# Side-chain swaps in a nanobody against a Nocardioides N-acetyltransferase

A tyrosine on a β-strand, with glycines and valines around it and a group of arginines to one side, marked the site studied on an N-acetyltransferase from Nocardioides. The binder was a nanobody, and each variant was made from the running best. All structures and binding effects described here were predicted by computation, and none was measured.

Target sequence: MSEQVDVELDEARQRFVVTVDGVRAGYAGYELDGAVATLAVTVVDPAFGGRGLATRLADAAFEHARTSGWSVVPACSFMAAHVDKHPELADLVAR

Starting nanobody: QVQLQESGGGLVQAGGSLRLSCAASGGSSLYAVMGWFRQAPGKEREFVAASDDLVDRTYYADSVRGRFTISRDNAKNTVYLEMNSLKPEDTAVYYCAAAPRIAGGYWSPSDVSFWGQGTQVTVSS

A model of the two together, with the target as the first chain:
Amino acid sequence: MSEQVDVELDEARQRFVVTVDGVRAGYAGYELDGAVATLAVTVVDPAFGGRGLATRLADAAFEHARTSGWSVVPACSFMAAHVDKHPELADLVAR
Amino acid sequence: QVQLQESGGGLVQAGGSLRLSCAASGGSSLYAVMGWFRQAPGKEREFVAASDDLVDRTYYADSVRGRFTISRDNAKNTVYLEMNSLKPEDTAVYYCAAAPRIAGGYWSPSDVSFWGQGTQVTVSS
């Protein structure tokens, strides 16, 4: 079977957490102020590098923003670059 | 901006105990690792203990293992250091520290993203 990659929201810690076959491999942390989510940290364990996990975290965060009515401040370099590559996300970006 | 505020330092006699606290504000949930370093007079800042809540592990310097316990209260964004069986050699300024992750169980001061202001612990003989 291929590796199972999942992203879960840990609301208590304000993190999207990516797992590979149940092993926690990284996270994207946010700070929520009203409906504005600042995505300031994206971390992937180097042992799991090169597998697109940071992109999976970004996809989950922006999808959650869309369904929850959030606007996003892409405050870390990965998330800023991700938004630059995906013009369809522009309507979710705070100012 | 993440701010780290230490408390609980003070003067204690050898063999005594202290509990340090470090409350984080402005984004402690963004940094999975919180912990403690210390700096004694004339020495370099050294690692003491860390809690990594991505992988649910704690780490200790050899000099404190078995005497110090790190714990974390996520509801309060606070990390604690219970220091037991204190020795004069534990006298130092203790700094709270936070970082996105820790590699290999060792935490270099250069890997720390945010520092607290420090709290003095003095252990008299």

Residues were numbered sequentially along each chain, not by an antibody scheme. In the starting model, all three binding loops met the target's tyrosine, Y27. CDR1 also lay along target G29 to E31, CDR2 faced target R13, R15 and R24, and CDR3 reached target V43 and P46.

1. The swap A32G removed the methyl group from a CDR1 alanine that rested on target Y27 and formed a backbone hydrogen bond with it. The predicted effect was strongly negative. The nanobody could not be placed reliably, perhaps because glycine both gave up the contact with the tyrosine and loosened the loop.

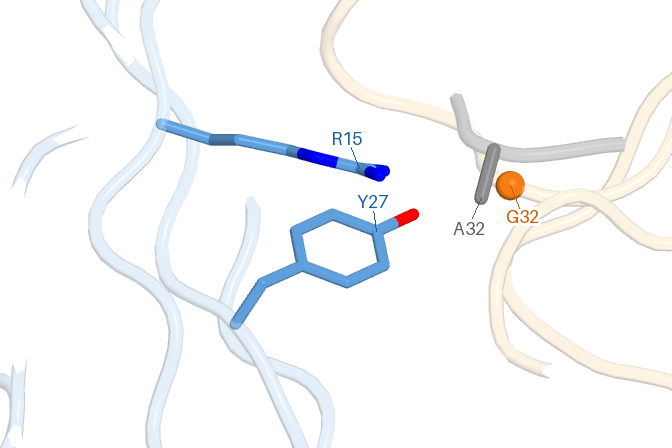
The A32G swap, with the old side chain in gray, the new residue in orange and target R15 and Y27 in blue. Dashes in these pictures mark polar contacts in a single prediction; the description keeps to bonds found in a majority of the models.

2. Y31L in CDR1 was combined with R101K in CDR3. The tyrosine had only grazed target R15, Y27 and V41, while the arginine lay against target V43 and P46. The calculation disfavored the pair. It gave no dependable binding geometry, and the loss could not be assigned to either swap.

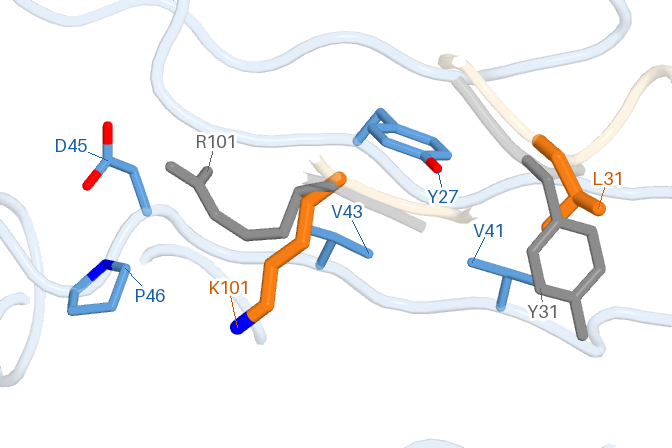
Y31L and R101K beside target Y27, V41, V43, D45 and P46.

3. G27M and L54E were made together. Binder G27 had formed a backbone hydrogen bond to target E31, and L54 in CDR2 had covered target R24, G26 and Y27, with a backbone hydrogen bond to R24. This variant was strongly disfavored, and no convincing complex emerged. A carboxylate may have suited the leucine's packing site poorly despite the nearby arginine, although losing the flexible glycine could also have mattered.

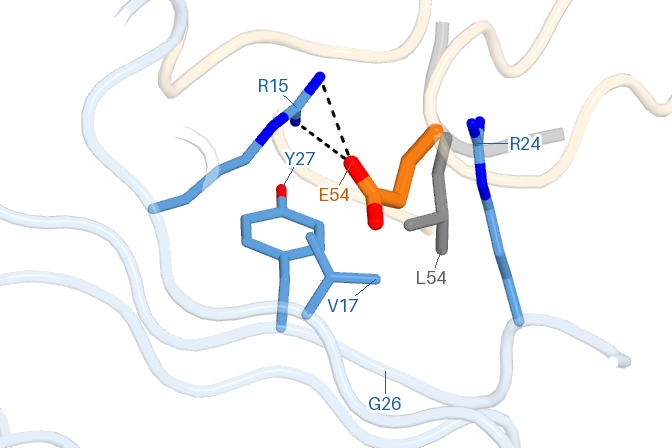
L54E with target R15, V17, R24, G26 and Y27.

4. D53E and L54F altered adjacent CDR2 residues: the aspartate that formed salt bridges with target R13 and R15, and the leucine over target R24, G26 and Y27. The predicted effect was positive, and both swaps entered the running best. E53 kept both salt bridges, while F54 retained the leucine's contacts and added target V17. Elsewhere, binder S29 gained contact with target G29 and binder P100 with target V41, although CDR1 lost backbone hydrogen bonds to target E31 and R15. The flat ring plausibly fitted the space that target G26 left open, but its contribution was not separated from the glutamate's.

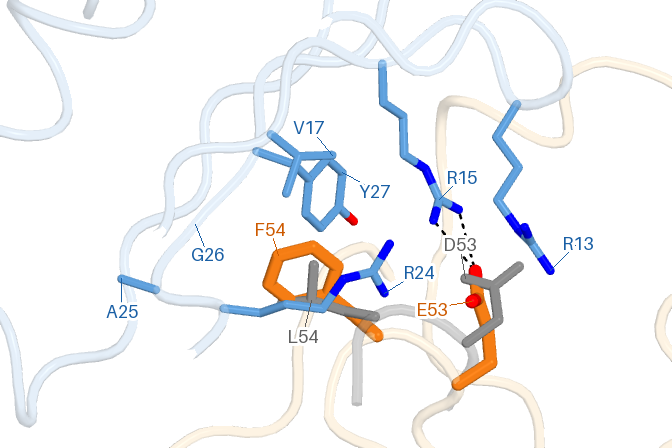
L54F and D53E among target R13, R15, V17 and R24 to Y27.

5. A32G was paired with F54M, changing the alanine on target Y27 and the phenylalanine on target V17, R24, G26 and Y27. Relative to the new running best, the calculation strongly disfavored this combination and found no reliable placement. Since A32G had already been damaging alone, the result said little about methionine.

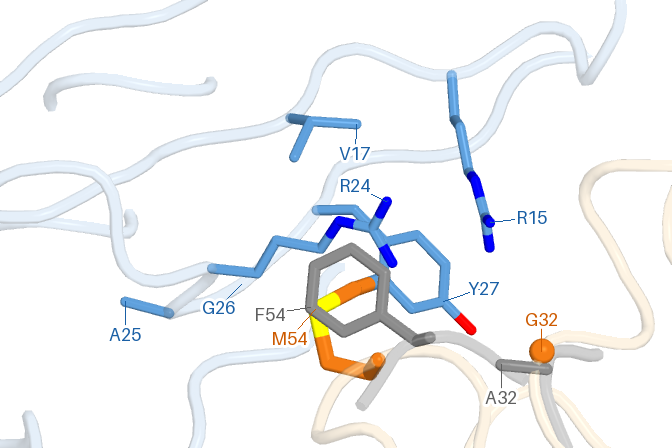
F54M and A32G with target R15, V17 and R24 to Y27.

6. R101T put a short, branched threonine in place of the CDR3 arginine that lay on target V43 and P46. The calculation favored the swap, and it was carried forward. T101 kept only the contact with V43, so added packing did not explain the gain. A compact side chain may have been less costly to hold against the valine than a long, charged one.

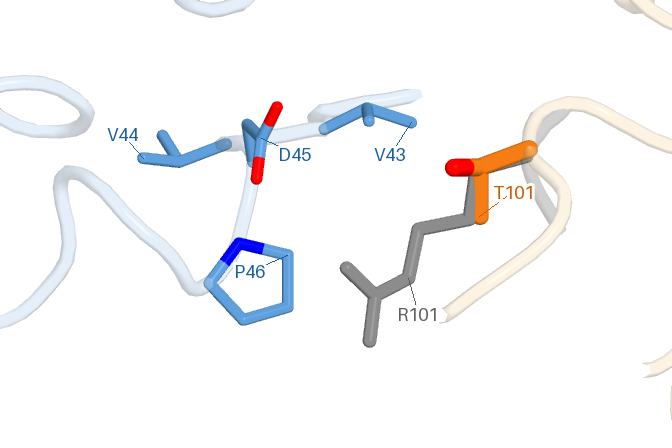
R101T next to target V43, V44, D45 and P46.

7. In L30D, aspartate replaced the CDR1 leucine that sat against target E31 and V41. A large negative effect was predicted. The model settled on no trustworthy arrangement, probably because a short acidic side chain offered little to the valine and brought a like charge toward the glutamate.

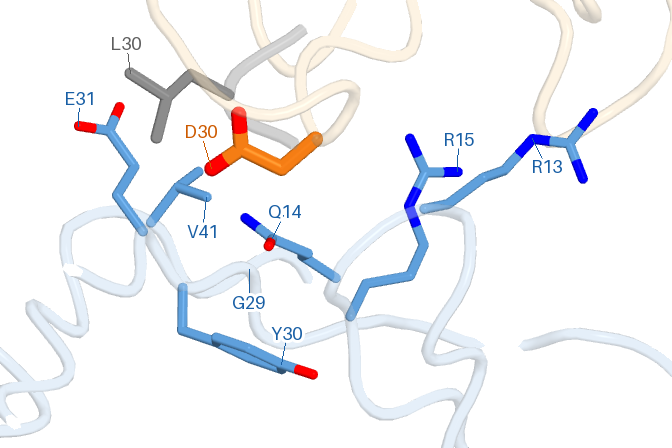
L30D with target R13 to R15, G29 to E31 and V41.

8. S29R and A32L enlarged two small CDR1 residues. The serine had touched target Q14 and G29 and hydrogen-bonded to target E31 and the Y30 backbone, while the alanine rested on target Y27. The pair was heavily disfavored. R29 merely brushed target A12 to R15, L32 contacted target R15 and Y27, and binder S28 and Y31 lost the backbone hydrogen bonds to R15 that they made in the running best. The added bulk appeared to have displaced the loop, though either swap could have been responsible.

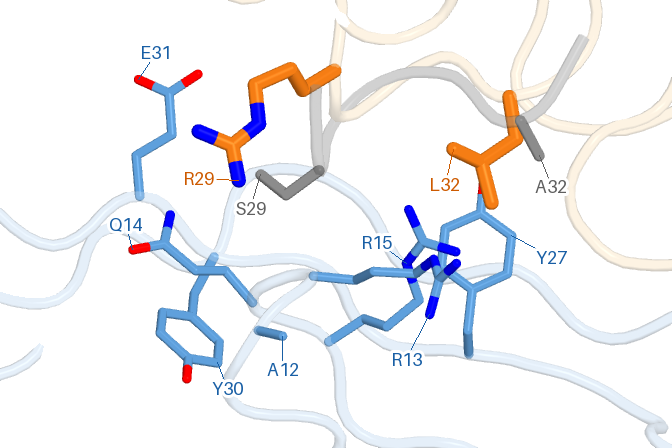
S29R and A32L near target A12 to R15, Y27, Y30 and E31.

9. L30F and P100Y introduced aromatic rings at the leucine touching target E31 and V41, and at the CDR3 proline that touched V41 and made a backbone hydrogen bond to target Y27. Their predicted effect was strongly negative. Y100 preserved the proline's contacts, and F30 spread onto target R15, G29 and Y30. However, binder S28 lost its bond to target R15, and binder S29 lost its hold on target Q14 and the Y30 backbone. Broader packing apparently did not make up for these CDR1 contacts.

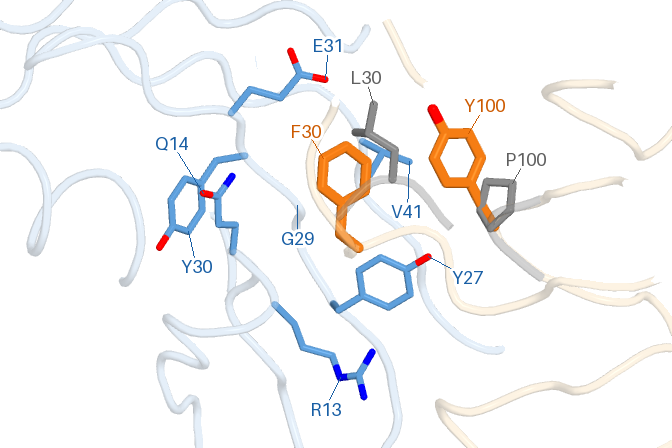
L30F and P100Y with target R13, Q14, Y27, G29 to E31 and V41, the old binder superimposed on the new pose.

10. S108A removed the hydroxyl from a CDR3 serine that had no persistent contact with the target. The predicted effect was essentially neutral, and the swap was not kept. The alanine made no lasting contact either, which probably accounted for the result.

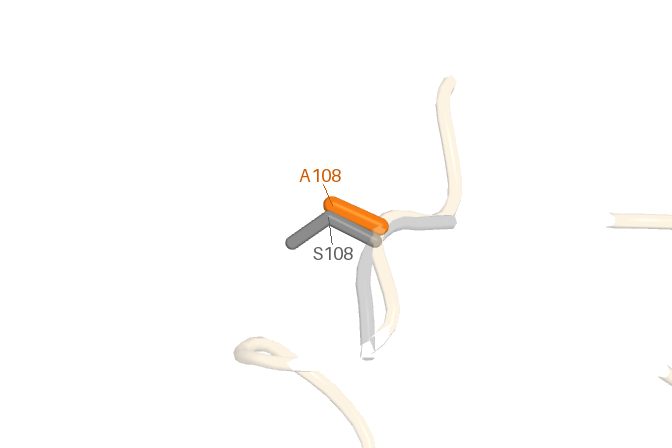
The S108A swap, with no target residue close enough to draw.

11. S29L was combined with F54W, replacing the serine bonded to target Y30 and E31 and the ring that covered target V17, R24, G26 and Y27. The calculation strongly disfavored the variant and could not position it with confidence. A leucine side chain cannot form hydrogen bonds, and tryptophan may have been too large for the site, so either could have caused the loss.

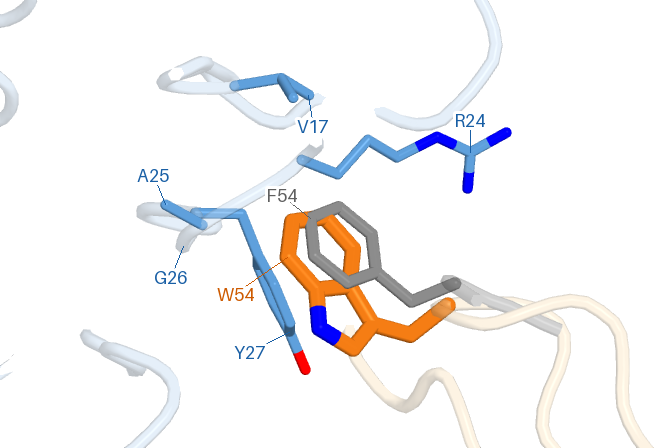
F54W against target V17, R24, A25, G26 and Y27.

12. Y106R exchanged a CDR3 tyrosine that did not consistently touch the target for arginine. The calculation neither favored nor disfavored it, and the running best stood. R106 likewise found no regular partner on the target, suggesting that this position could accept quite different chemistry.

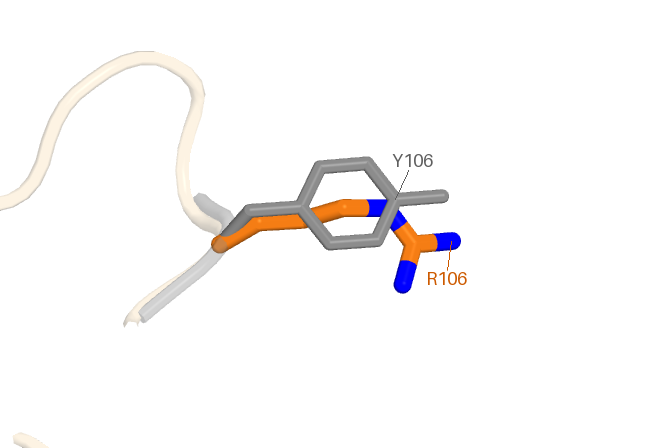
The Y106R swap, with no target residue within drawing range.

13. L30A trimmed the leucine on target E31 and V41 to a methyl group. The predicted effect was large and negative. A30 touched target G29 and made a backbone hydrogen bond to target Y27, while binder Y31 took up contact with V41. The links from binder S28 and S29 to target R15, Q14 and Y30 disappeared, suggesting that the leucine's reach had helped to align the whole loop.

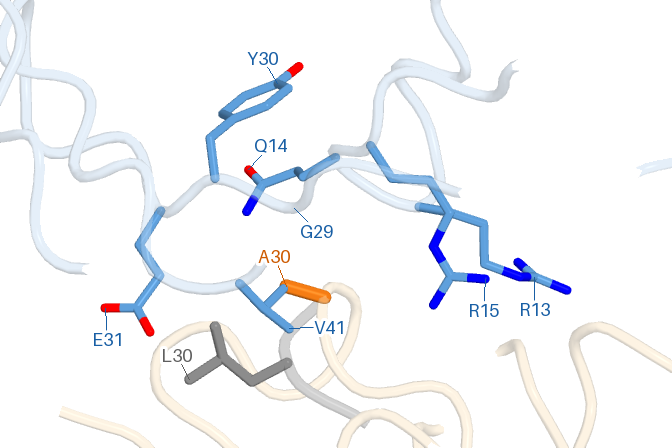
L30A beside target R13 to R15, G29 to E31 and V41.

14. L30P placed proline at the same position, where leucine met target E31 and V41. It too was strongly disfavored. P30 lay along target G29, Y30 and E31 but missed V41, and the same contacts of binder S28 and S29 were lost. Proline's short reach and constrained backbone were both plausible causes.

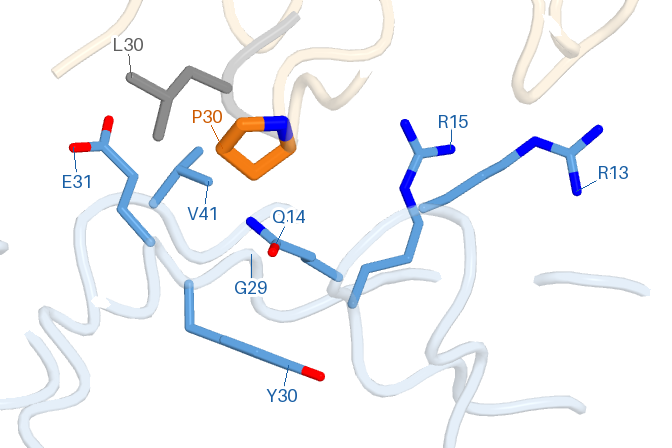
L30P shown with target R13 to R15, G29 to E31 and V41.

15. L30F and F54L exchanged the residue types at two sites, the leucine on target E31 and V41 and the phenylalanine on target V17, R24, G26 and Y27. A strongly negative effect was predicted. F30 added contacts with target G29 and Y30, whereas L54 held only R24 and G26. Binder N77 gained a hydrogen bond to target R13, but binder S28 and S29 lost theirs to target R15, Y30 and E31. Crowding in CDR1 and thinner packing in CDR2 may both have contributed.

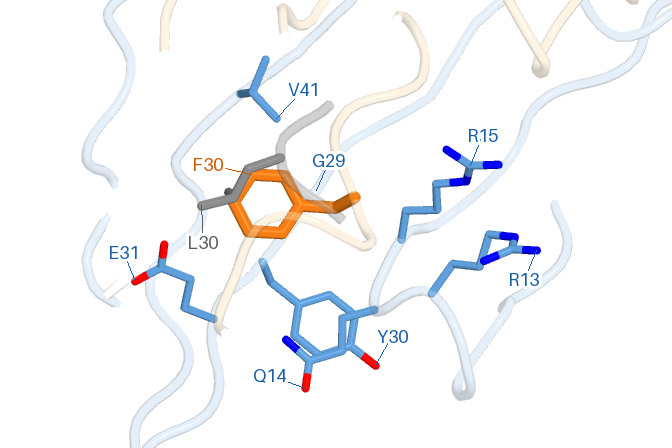
L30F with target R13 to R15, G29 to E31 and V41, the old binder overlaid on the new pose.

16. G27Y added a large ring at a CDR1 glycine that by now only skimmed target E31. The calculation disfavored it by a wide margin. The new tyrosine did lie against E31, and binder S29 and L30 formed backbone hydrogen bonds to target R15 and Y27, respectively. Yet binder S28 let go of R15, and S29 of target Q14 and Y30, so glycine may have permitted a loop shape that tyrosine could not.

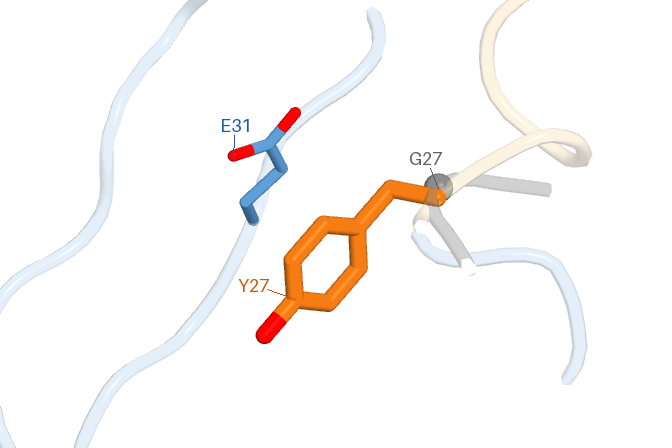
G27Y alongside target E31.

17. L30E substituted glutamate for the leucine against target E31 and V41. The predicted effect was negative, though less severe than for the other swaps at this position. E30 packed against target A40 and V41 but placed its charge near that of E31. Its longer chain probably preserved some of the nonpolar contact that aspartate could not, while still incurring repulsion.

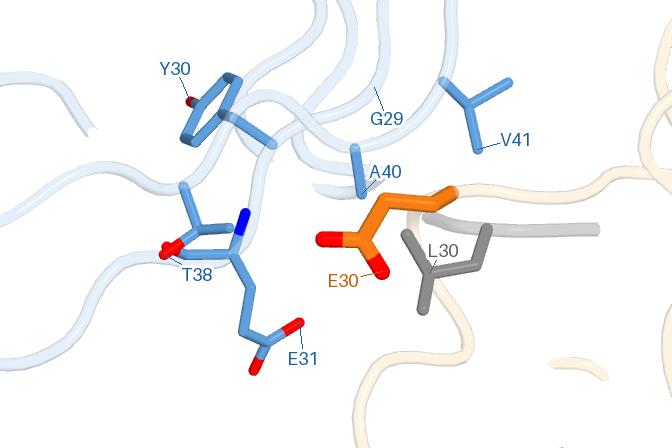
L30E among target G29, Y30, E31, T38, A40 and V41.

18. Y106R was paired with W107L, replacing neighboring CDR3 aromatics, neither of which had a stable contact with the target. The calculation favored the pair, and it became the running best. Neither new residue engaged the target steadily, so the contacts offered no explanation. Because Y106R alone had been neutral, the gain seemed to require W107L, whether by itself or together with the arginine.

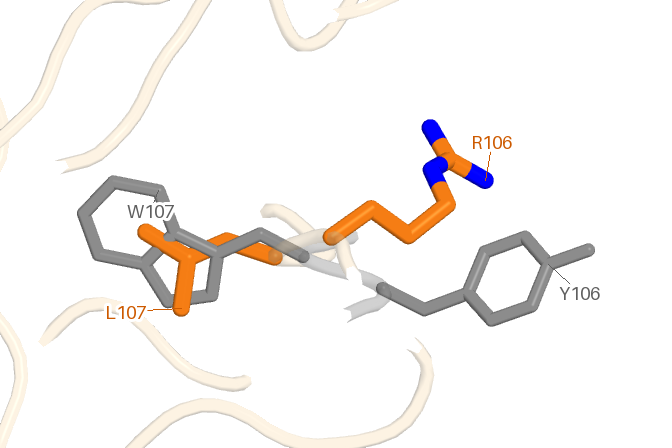
Y106R and W107L, with no target residue near enough to show.

19. F54K put lysine in place of the ring on target V17, R24, G26 and Y27. The predicted effect was strongly negative, and no well-defined complex was obtained. Lysine presumably lacked the broad nonpolar surface suited to this patch, and it would have brought a positive charge close to target R24.

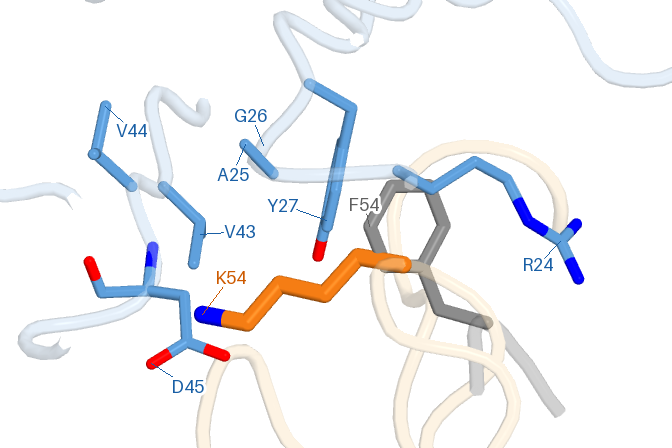
F54K with target R24 to Y27 and V43 to D45.

The best design overall was variant 18, which carried D53E, L54F, R101T, Y106R and W107L. The calculation strongly favored it over the starting nanobody, and its interface was modelled with confidence.

Final nanobody: QVQLQESGGGLVQAGGSLRLSCAASGGSSLYAVMGWFRQAPGKEREFVAASDEFVDRTYYADSVRGRFTISRDNAKNTVYLEMNSLKPEDTAVYYCAAAPTIAGGRLSPSDVSFWGQGTQVTVSS

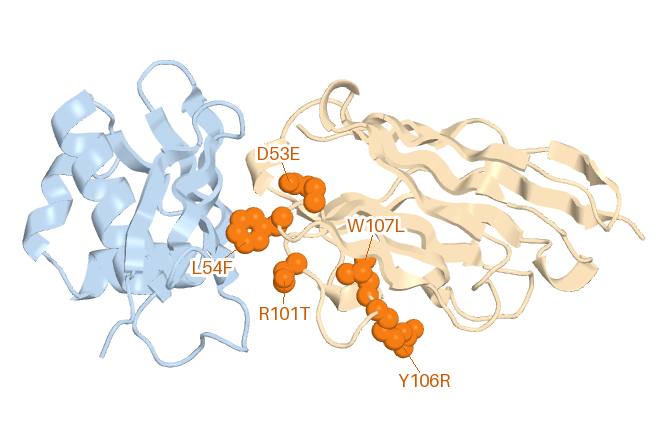
The whole final complex, with the target in pale blue, the binder in pale orange and the side chains that differ from the start as orange spheres.

The predictions favored a binder that surrounded target Y27 with a small alanine at position 32, a phenylalanine at 54 and a backbone hydrogen bond from P100. An acidic residue at binder position 53 paired with target R13 and R15, and a compact threonine at 101 sufficed for target V43. In CDR1, the preferred arrangement had glycine at 27, a hydrogen-bonding serine at 29 and a medium-sized, nonpolar leucine at 30 reaching target V41, with backbone hydrogen bonds from S28 and Y31 to target R15.

The predictions argued against charge at binder positions 30 and 54, against shortening L30 or A32, and against variants that added bulk to CDR1. Extra packing was consistently disfavored when it came at the cost of the hydrogen bonds made by binder S28 and S29.